# Tuning an antibody Fv against a PqqD family protein

A phenylalanine, set between a tyrosine and a glycine on a short strand, marked this site on a PqqD family protein from Gemmatimonadales. Beside it lay helices mixing acidic and greasy side chains.

Target: MNSDASLPVANPSVIFRELPEGGVIFSTVDEVYFGLNEVGARVWTLLPPVSRTFGEVVAALRAAYPDVDAEVIRTDVAELLAELERHGLLIGAGVPAAASAAREPQPR

Starting Fv: VH: QVQLVESGGGVVQPGRSLRLSCASSGFTLSRFNMHWVRQPPGKGLEWVAFISYMRGKTYYSDSVKGRFTISRDNSKNTVYLQMNSLRAEDTALYYCARDDSRGLLLYGLDYWGQGTLVTVSS VL: EIVLTQSPSSLSASVQDRVTITCRASQVIYQLLAWFQQKPGKAPKLLIYAASNLQSGVPSRFRGSGSGTDFTLTISSLQPEDFATYYCQQSLQQHSTFGGGTKVDIK

Co-folded model of the target and the binder:
């Protein structure tokens, strides 16, 4: 993902709750929980409006995890964003929530 | 294909130390969290230790905290369990397991090794 | 520490029986519970993650359900290869824990 790429935004139909070791996302449409580990919860809290671009999220994680290779961080953030979008937890910038309604959950 | 192979088990006296190794192949170890899980003969599974891929944060069960240390060497594709001050209750088959939860906790401990047996007896 | 209590600890069943195993958590773990199958001399095998999601390659006769503190693993029609011990595991905390196991034996 290009460092200047605009970030997707949290689907307004979900509720995030931070926990001591991570977080949970509740889909109010599907009435289902999704768990996030510490890294995943940090990425979630960095979504717009906190950060605007992919590069800003990567920079924040590099500061938090200075011993981790930058390419690992970039790859893992891109994969996580894609996974969250696949589950309907994120929507594209400027796309109405109704048009981006959560896709049917799929087992991995 | 993903493989995990544990080694370093054996018979030791109480109070002694052992170091277990978990050799990984078929995946990029540096991108995965890893666990040690043990099973005393004829008994259930007991979680032992965790190491995060992102900053090497570690967690231990209360039964081993202060005595066991989990570590990893990504350049050798290997996870270690240093076991000090061994006790009879540490006798178990020790598994390493891969945790595919790299952000989203949808996945579990998807690959396990076959285990290495540690016997602590006088 | 999150304690997981499985019941029953063992059961006897015949091929084609419907088998139900429960796991109760000492505190809310949402849907962050996994089920494992273990056969003698083998490593555990992941069956169910996030309470109800079937792992790839697991037969559809296995079904996980529940949320919060009460969870169930159901085998709709027991097959000869399903005689094994089953464990639940909470995936909410990195200080992970397993249930005590449920052994499913041939009647």
């Amino acid at each position: 993902m290009n460092s200047d790429a605009s970030l997707p935004v949290a689907n307004p139909s979900v509720i995030f709750r931070e926990l001591p070791e991570g977080g949970v996302i509740f889909s109010t449409v599907d009435e289902v929980y999704f768990g996030l580990n510490e890294v995943g919860a940090r990425v979630w809290t960095l979504l717009p409006p906190v950060s605007r671009t992919f590069g800003e999220v990567v920079a924040a994680l590099r500061a938090a995890y200075p011993d981790v290779d930058a390419e690992v961080i970039r790859t893992d953030v891109a994969e996580l964003l894609a996974e969250l979008e696949r589950h309907g937890l994120l929507i594209g910038a400027g796309v109405p929530a109704a048009a981006s309604a959560a896709r049917e959950p799929q087992p991995r | 294909q993903v493989q995990l192979v544990e080694s370093g088990g054996g018979v030791v006296q109480p109070g002694r130390s052992l170091r277990l190794s978990c050799a990984s192949s078929g995946f990029t170890l540096s991108r995965f969290n890893m666990h040690w899980v043990r099973q005393p003969p004829g008994k259930g599974l007991e979680w032992v230790a965790f190491i995060s891929y992102m900053r090497g944060k570690t967690y231990y069960s209360d039964s081993v905290k202060g005595r066991f240390t989990i570590s990893r060497d990504n350049s050798k594709n290997t996870v270690y369990l240093q076991m000090n001050s061994l006790r009879a209750e540490d006798t178990a088959l020790y598994y390493c397991a891969r945790d595919d939860s790299r952000g989203l906790l949808l996945y579990g401990l998807d690959y396990w090794g076959q285990g290495t047996l540690v016997t602590v007896s006088s | 520490e999150i304690v997981l209590t499985q019941s029953p600890s063992s059961l006897s069943a015949s091929v084609q029986d419907r088998v139900t195993i429960t796991c109760r958590a000492s505190q809310v773990i949402y849907q962050l519970l996994a089920w494992f199958q273990q056969k003698p001399g083998k490593a555990p095998k992941l069956l169910i993650y996030a309470a109800s999601n079937l792992q790839s390659g697991v037969p559809s006769r296995f079904r996980g359900s529940g949320s919060g503190t009460d969870f169930t693993l159901t085998i709709s029609s027991l097959q000869p290869e399903d005689f094994a011990t089953y464990y639940c595991q909470q995936s909410l905390q990195q200080h992970s824990t397993f249930g005590g196991g449920t052994k499913v034996d041939i009647k």

All structures and outcomes here were computed, and none was checked by experiment. H: and L: mark the binder's heavy and light chains, each numbered sequentially, and unprefixed residues are the target's. Each round was compared with the working design, the best one up to that point.

## Round 1: H:L104G + L:L32Q

With H:L104G + L:L32Q, predicted binding improved. In CDR-H3, H:L104 had rested against F34 and L84. Glycine gave that up and took over the backbone hydrogen bond to N37 from H:G103. The backbone bond to G35 likewise moved from H:L105 to H:L106, while H:L105 reached E83 and L84. Glycine's flexibility probably let the loop reseat, though L:Q32, still against G35, may have contributed. Both swaps were carried forward.

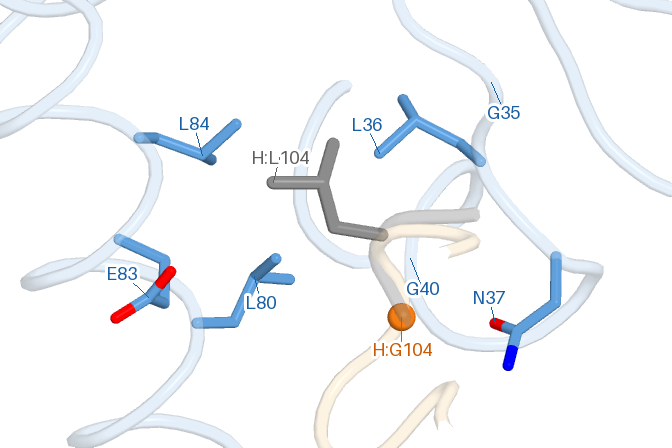
H:L104G near G35, N37 and L84, with the old side chain gray, the new one orange and target residues blue. These views use one predicted model apiece and draw its polar contacts as dashes; the description keeps to bonds found in a majority of the models.

## Round 2: H:N33S + H:S101T

The H:N33S + H:S101T variant was predicted to bind about as well. H:N33 had only grazed N37, and serine made no lasting contact. Position H:101 lost its backbone hydrogen bond to N37, and the H:D100 salt bridge to R108 also went, at no evident net cost. The working design stayed unchanged.

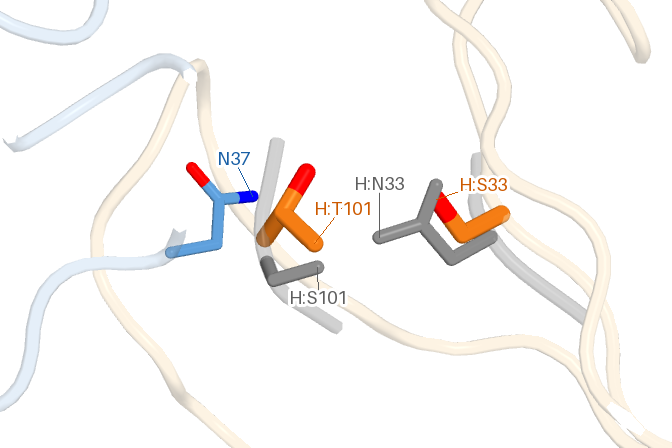
H:S101T and H:N33S beside N37.

## Round 3: H:S30L + H:L105W

The binder bearing H:S30L + H:L105W was expected to stick less well, and was dropped. H:L30 gained packing on V72. H:W105 kept leucine's contacts with L80, E83 and L84, and traded L36 for F34 and H87. However, the hydrogen bonds from H:L106 to G35 and H:Y107 to H87 disappeared, suggesting that the bulky indole displaced its neighbours.

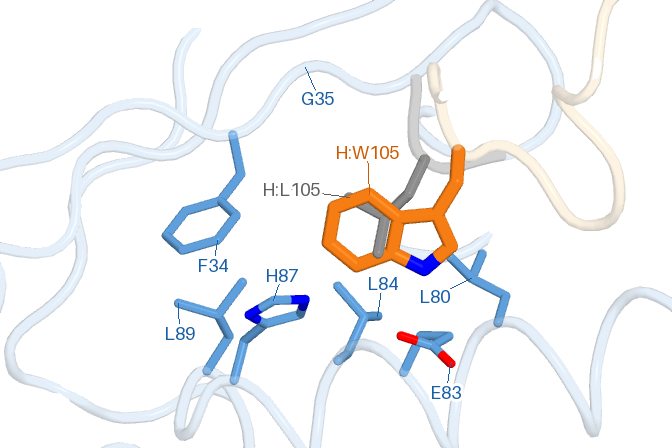
H:L105W among F34, L80, E83, L84 and H87.

## Round 4: H:Y107E + L:Q31Y

H:Y107E + L:Q31Y gave a far weaker predicted binder, also discarded. H:Y107 had hydrogen-bonded to E83 and H87, while L:Q31 had lain against V32 and Y33 and bonded to the Y33 backbone. The variant could not be placed reliably on the target, so its contacts were unknown. Repulsion between the new glutamate and E83 was one possible cause.

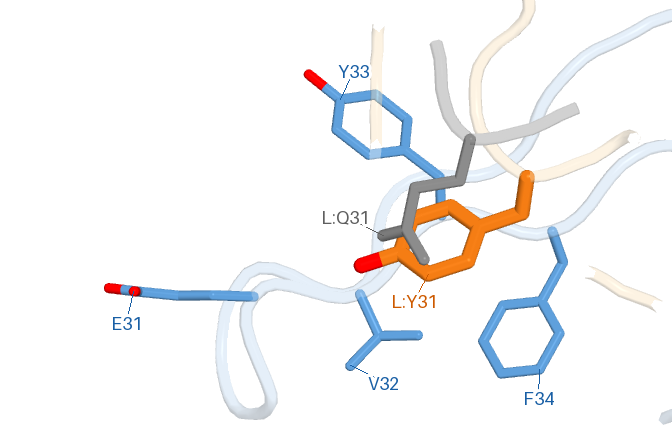
The L:Q31Y swap, shown with V32, Y33 and F34.

## Round 5: H:Y53I + H:Y59L + L:L92M

With H:Y53I + H:Y59L + L:L92M, binding was likely to be poorer. In CDR-H2, H:Y53 had covered V72 and hydrogen-bonded to D76, but isoleucine has no side-chain donor and only brushed the target. H:L59 lost tyrosine's contact with E21, while L:M92 met L19 as leucine had. The two lost tyrosines seemed the likelier cause, and nothing was kept.

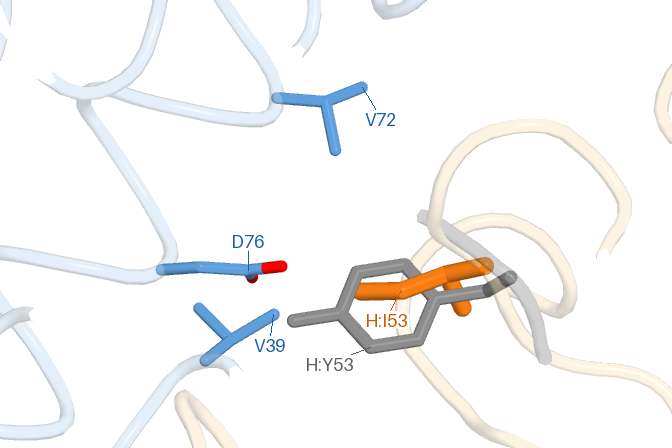
H:Y53I facing V39, V72 and D76.

## Round 6: H:Y53K + H:D100G + H:R102F

The H:Y53K + H:D100G + H:R102F variant bound worse in the prediction and was set aside. H:K53 replaced tyrosine's packing and hydrogen bond with a salt bridge to D76. H:F102 lay against E79 and E83 instead of pairing with E79, and H:G100 could not bridge to R108. H:R55 also lost E38, so one new ion pair came at the price of three.

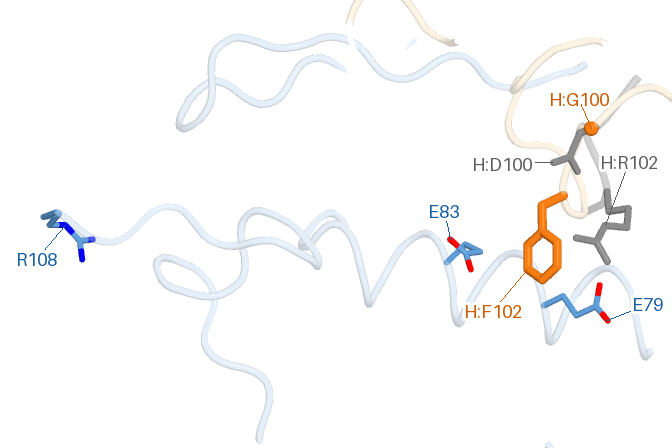
H:R102F and H:D100G near E79, E83 and R108.

## Round 7: H:D100G + H:G104E

The binder carrying H:D100G + H:G104E was modelled as sticking less well, and was not retained. The bridges from H:D100 to R108 and H:R55 to E38 vanished again. H:E104 kept the backbone bond to N37 and added contacts with G40 and L80. Placing a carboxylate against leucine probably cost hydration without supplying a charge partner.

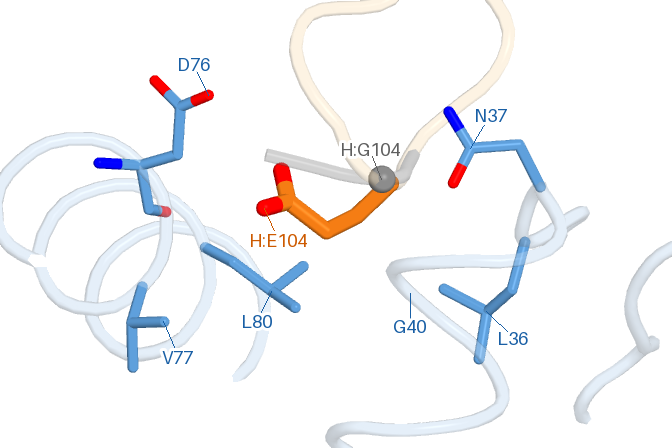
H:G104E among N37, G40, D76 and L80.

## Round 8: H:K57R + H:Y107L

H:K57R + H:Y107L made a weaker predicted binder, so the working design stood. H:R57 turned a glancing contact with E38 into a salt bridge. H:L107, however, lost tyrosine's hydrogen bonds to E83 and H87 and its packing on R108, and H:L105 came off E83. Losing the phenol apparently outweighed the new bridge.

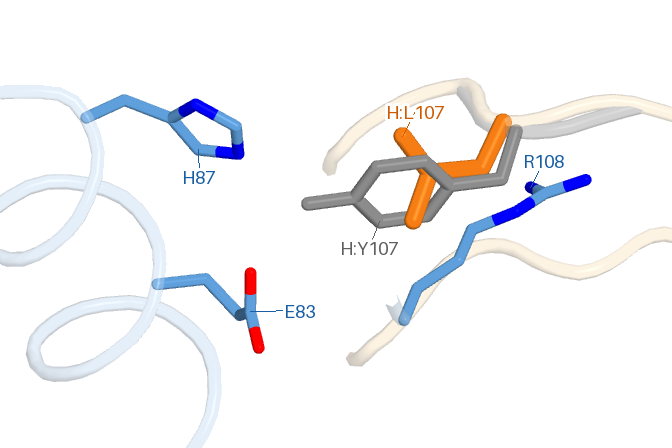
H:Y107L near E83, H87 and R108.

## Round 9: H:Y53H + H:L106I

With H:Y53H + H:L106I, binding was expected to be better, and both swaps joined the working design. H:H53 gave up tyrosine's packing but kept a hydrogen bond to D76, suggesting that a smaller polar ring sufficed. H:I106 preserved the backbone bond to G35 and the packing along G35, L36 and N37. Its branched side chain may have favored an extended backbone. Elsewhere, L:H95 gained a hydrogen bond to E21 and H:D100 lost its bridge to R108.

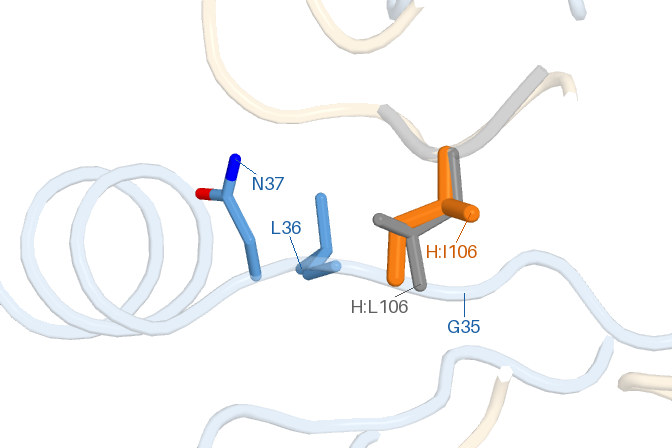
H:L106I alongside G35, L36 and N37.

## Round 10: H:Y107N + L:Y30H

The H:Y107N + L:Y30H variant was computed to bind far worse and was dropped. Asparagine, though polar, was probably too short to reach E83 and H87, and made no stable contact. In CDR-L1, L:H30 kept V24 but lost tyrosine's packing on Y33 and hydrogen bond to R17. Two CDR-L3 contacts with E21 went as well.

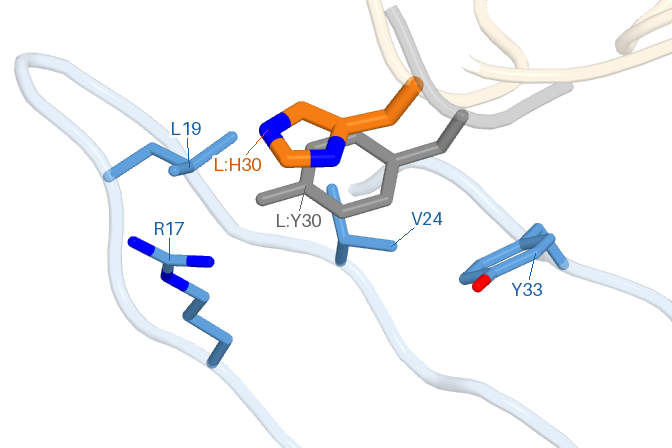
L:Y30H with R17, L19, V24 and Y33.

## Round 11: H:N33D + H:R55K + L:L92R

The binder bearing H:N33D + H:R55K + L:L92R was predicted to stick far less well, and was rejected. H:D33 still only skimmed N37, and H:K55 lost arginine's packing on Y65. L:R92 left the greasy L19 for a salt bridge with E21. The binder shifted on the target, and H:M54 lost Y65 and I73. The new ion pair seemed poor compensation for that packing.

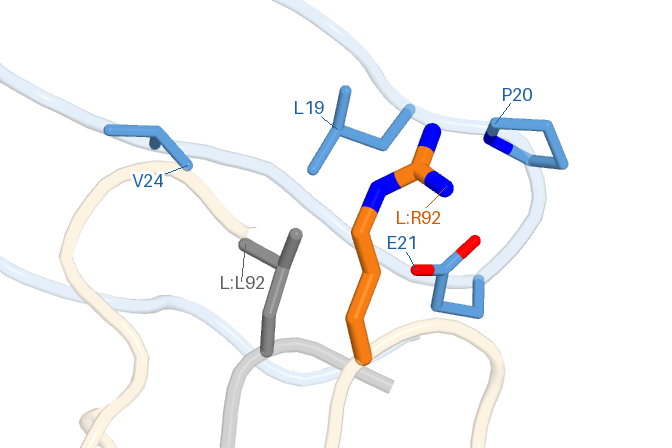
L:L92R near L19, E21 and V24.

## Round 12: H:Y59W + H:R102T + H:G103N

H:Y59W + H:R102T + H:G103N gave a weaker binder by prediction and went no further. H:W59 lost tyrosine's hydrogen bond to E38 and hardly reached E21. H:T102 surrendered both the bridge and the packing with E79, while H:N103 pressed against E79 and L80, where glycine had left room. Either lost contacts or crowding could have been responsible.

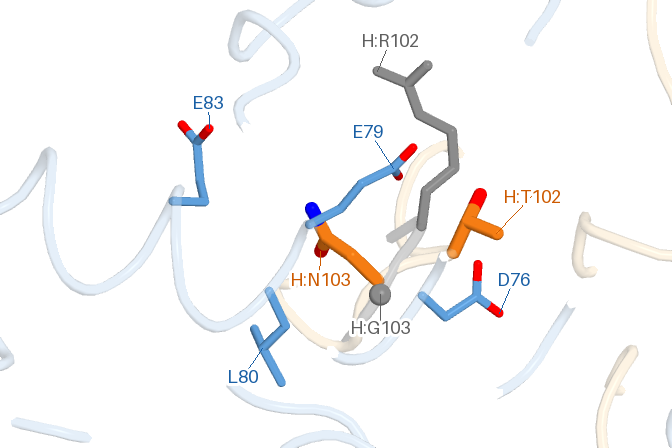
H:G103N and H:R102T facing D76, E79, L80 and E83.

## Round 13: H:Y107D + L:Y30F

With H:Y107D + L:Y30F, predicted binding was far poorer, and neither swap was kept. H:D107 bridged to R108 but abandoned E83 and H87, and H:L105 slipped from L36 and L84 toward F34. L:F30 still covered V24 and Y33 but lacked the hydroxyl for R17. The pattern again pointed to H:Y107, though it was never swapped alone.

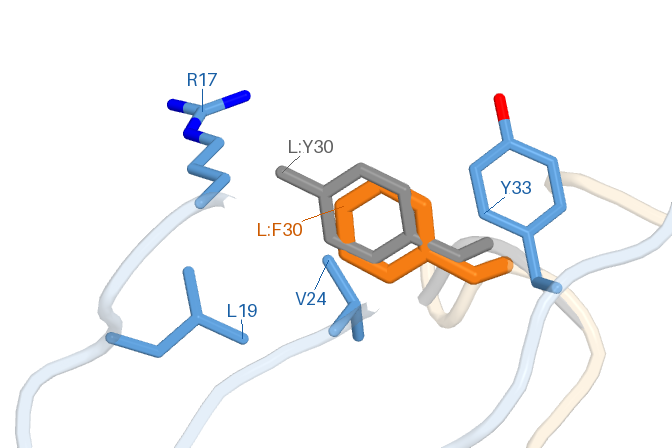
L:Y30F beside R17, V24 and Y33.

## Round 14: H:M54F + H:R102V + H:L109I

The H:M54F + H:R102V + H:L109I variant was predicted to bind better and became the working design. H:F54 met V39, Y65, V68 and I73 as methionine had, but no longer touched D76. A rigid nonpolar ring plausibly suited that patch. H:V102 traded the E79 bridge for packing on E79, E83 and R108, and the H:D100 bridge to R108 returned. Position H:109 stayed off the target. The light chain lost some contacts, and no single swap could be credited.

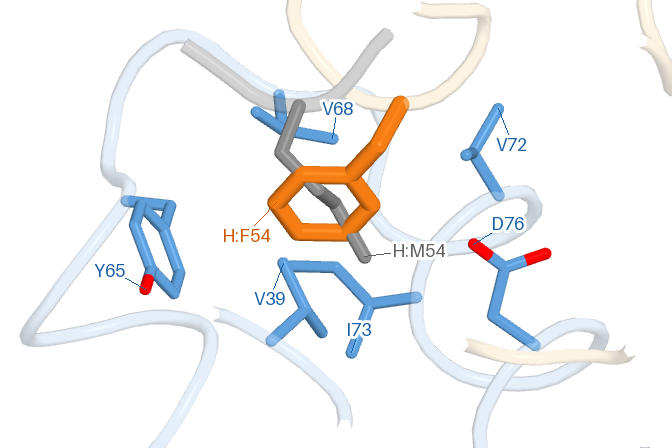
H:M54F among V39, Y65, V68 and I73.

## Round 15: H:F54Y + L:L92W

The binder with H:F54Y + L:L92W was expected to stick far less well, and was discarded. H:Y54 kept phenylalanine's partners and added a hydrogen bond to D76, while L:W92 reached V24 as well as L19. These gains did not explain the drop. Hydroxyl burial or indole crowding might have contributed, as might H:R55 now lying near the like-charged R42.

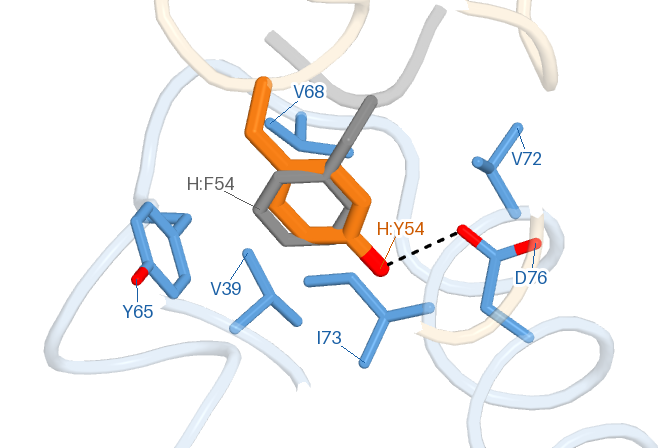
H:F54Y with V39, Y65, I73 and D76.

## The best design and what the target wants

The round 14 design came out best, with a confidently modelled interface and far better predicted binding than the start. It carried H:Y53H + H:M54F + H:R102V + H:L104G + H:L106I + H:L109I + L:L32Q.

Final Fv: VH: QVQLVESGGGVVQPGRSLRLSCASSGFTLSRFNMHWVRQPPGKGLEWVAFISHFRGKTYYSDSVKGRFTISRDNSKNTVYLQMNSLRAEDTALYYCARDDSVGGLIYGIDYWGQGTLVTVSS VL: EIVLTQSPSSLSASVQDRVTITCRASQVIYQQLAWFQQKPGKAPKLLIYAASNLQSGVPSRFRGSGSGTDFTLTISSLQPEDFATYYCQQSLQQHSTFGGGTKVDIK

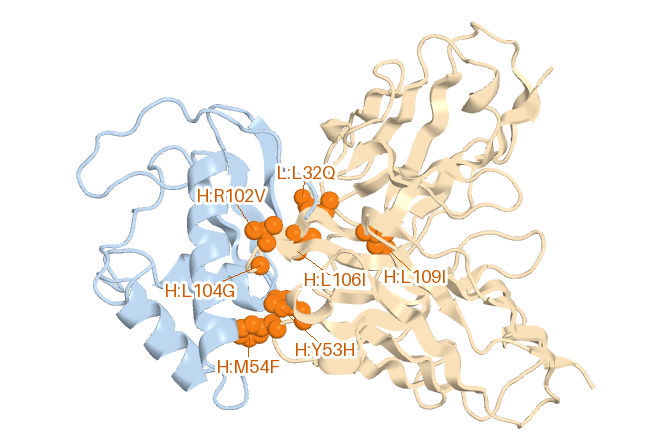
The whole final complex, with the target pale blue, the binder pale orange and side chains changed from the start as orange spheres.

The predictions favored a CDR-H3 that bonded backbone to backbone with G35 and N37. That meant glycine at H:104, leucine at H:105 against F34, L36 and L84, and isoleucine at H:106. They also favored tyrosine at H:107 to reach E83 and H87, since every variant replacing it fared worse.

In CDR-H2, they favored a nonpolar ring at H:54 for the patch around V39 and I73, a polar ring at H:53 for D76, and tyrosine at H:59 by E21. H:R31 and H:K57 supplied charge partners for D76, E79 and E38, while valine served at H:102. On the light chain, L:Y30, L:Q31 and L:L92 covered the strands around L19, V24 and Y33.

The changes to avoid, with the caveat that all came in combinations, were tryptophan at H:105 or L:92, acids at H:104 or H:107, and a hydroxyl at H:54. New salt bridges repeatedly failed to improve predicted binding when packing or hydrogen bonds were lost alongside them.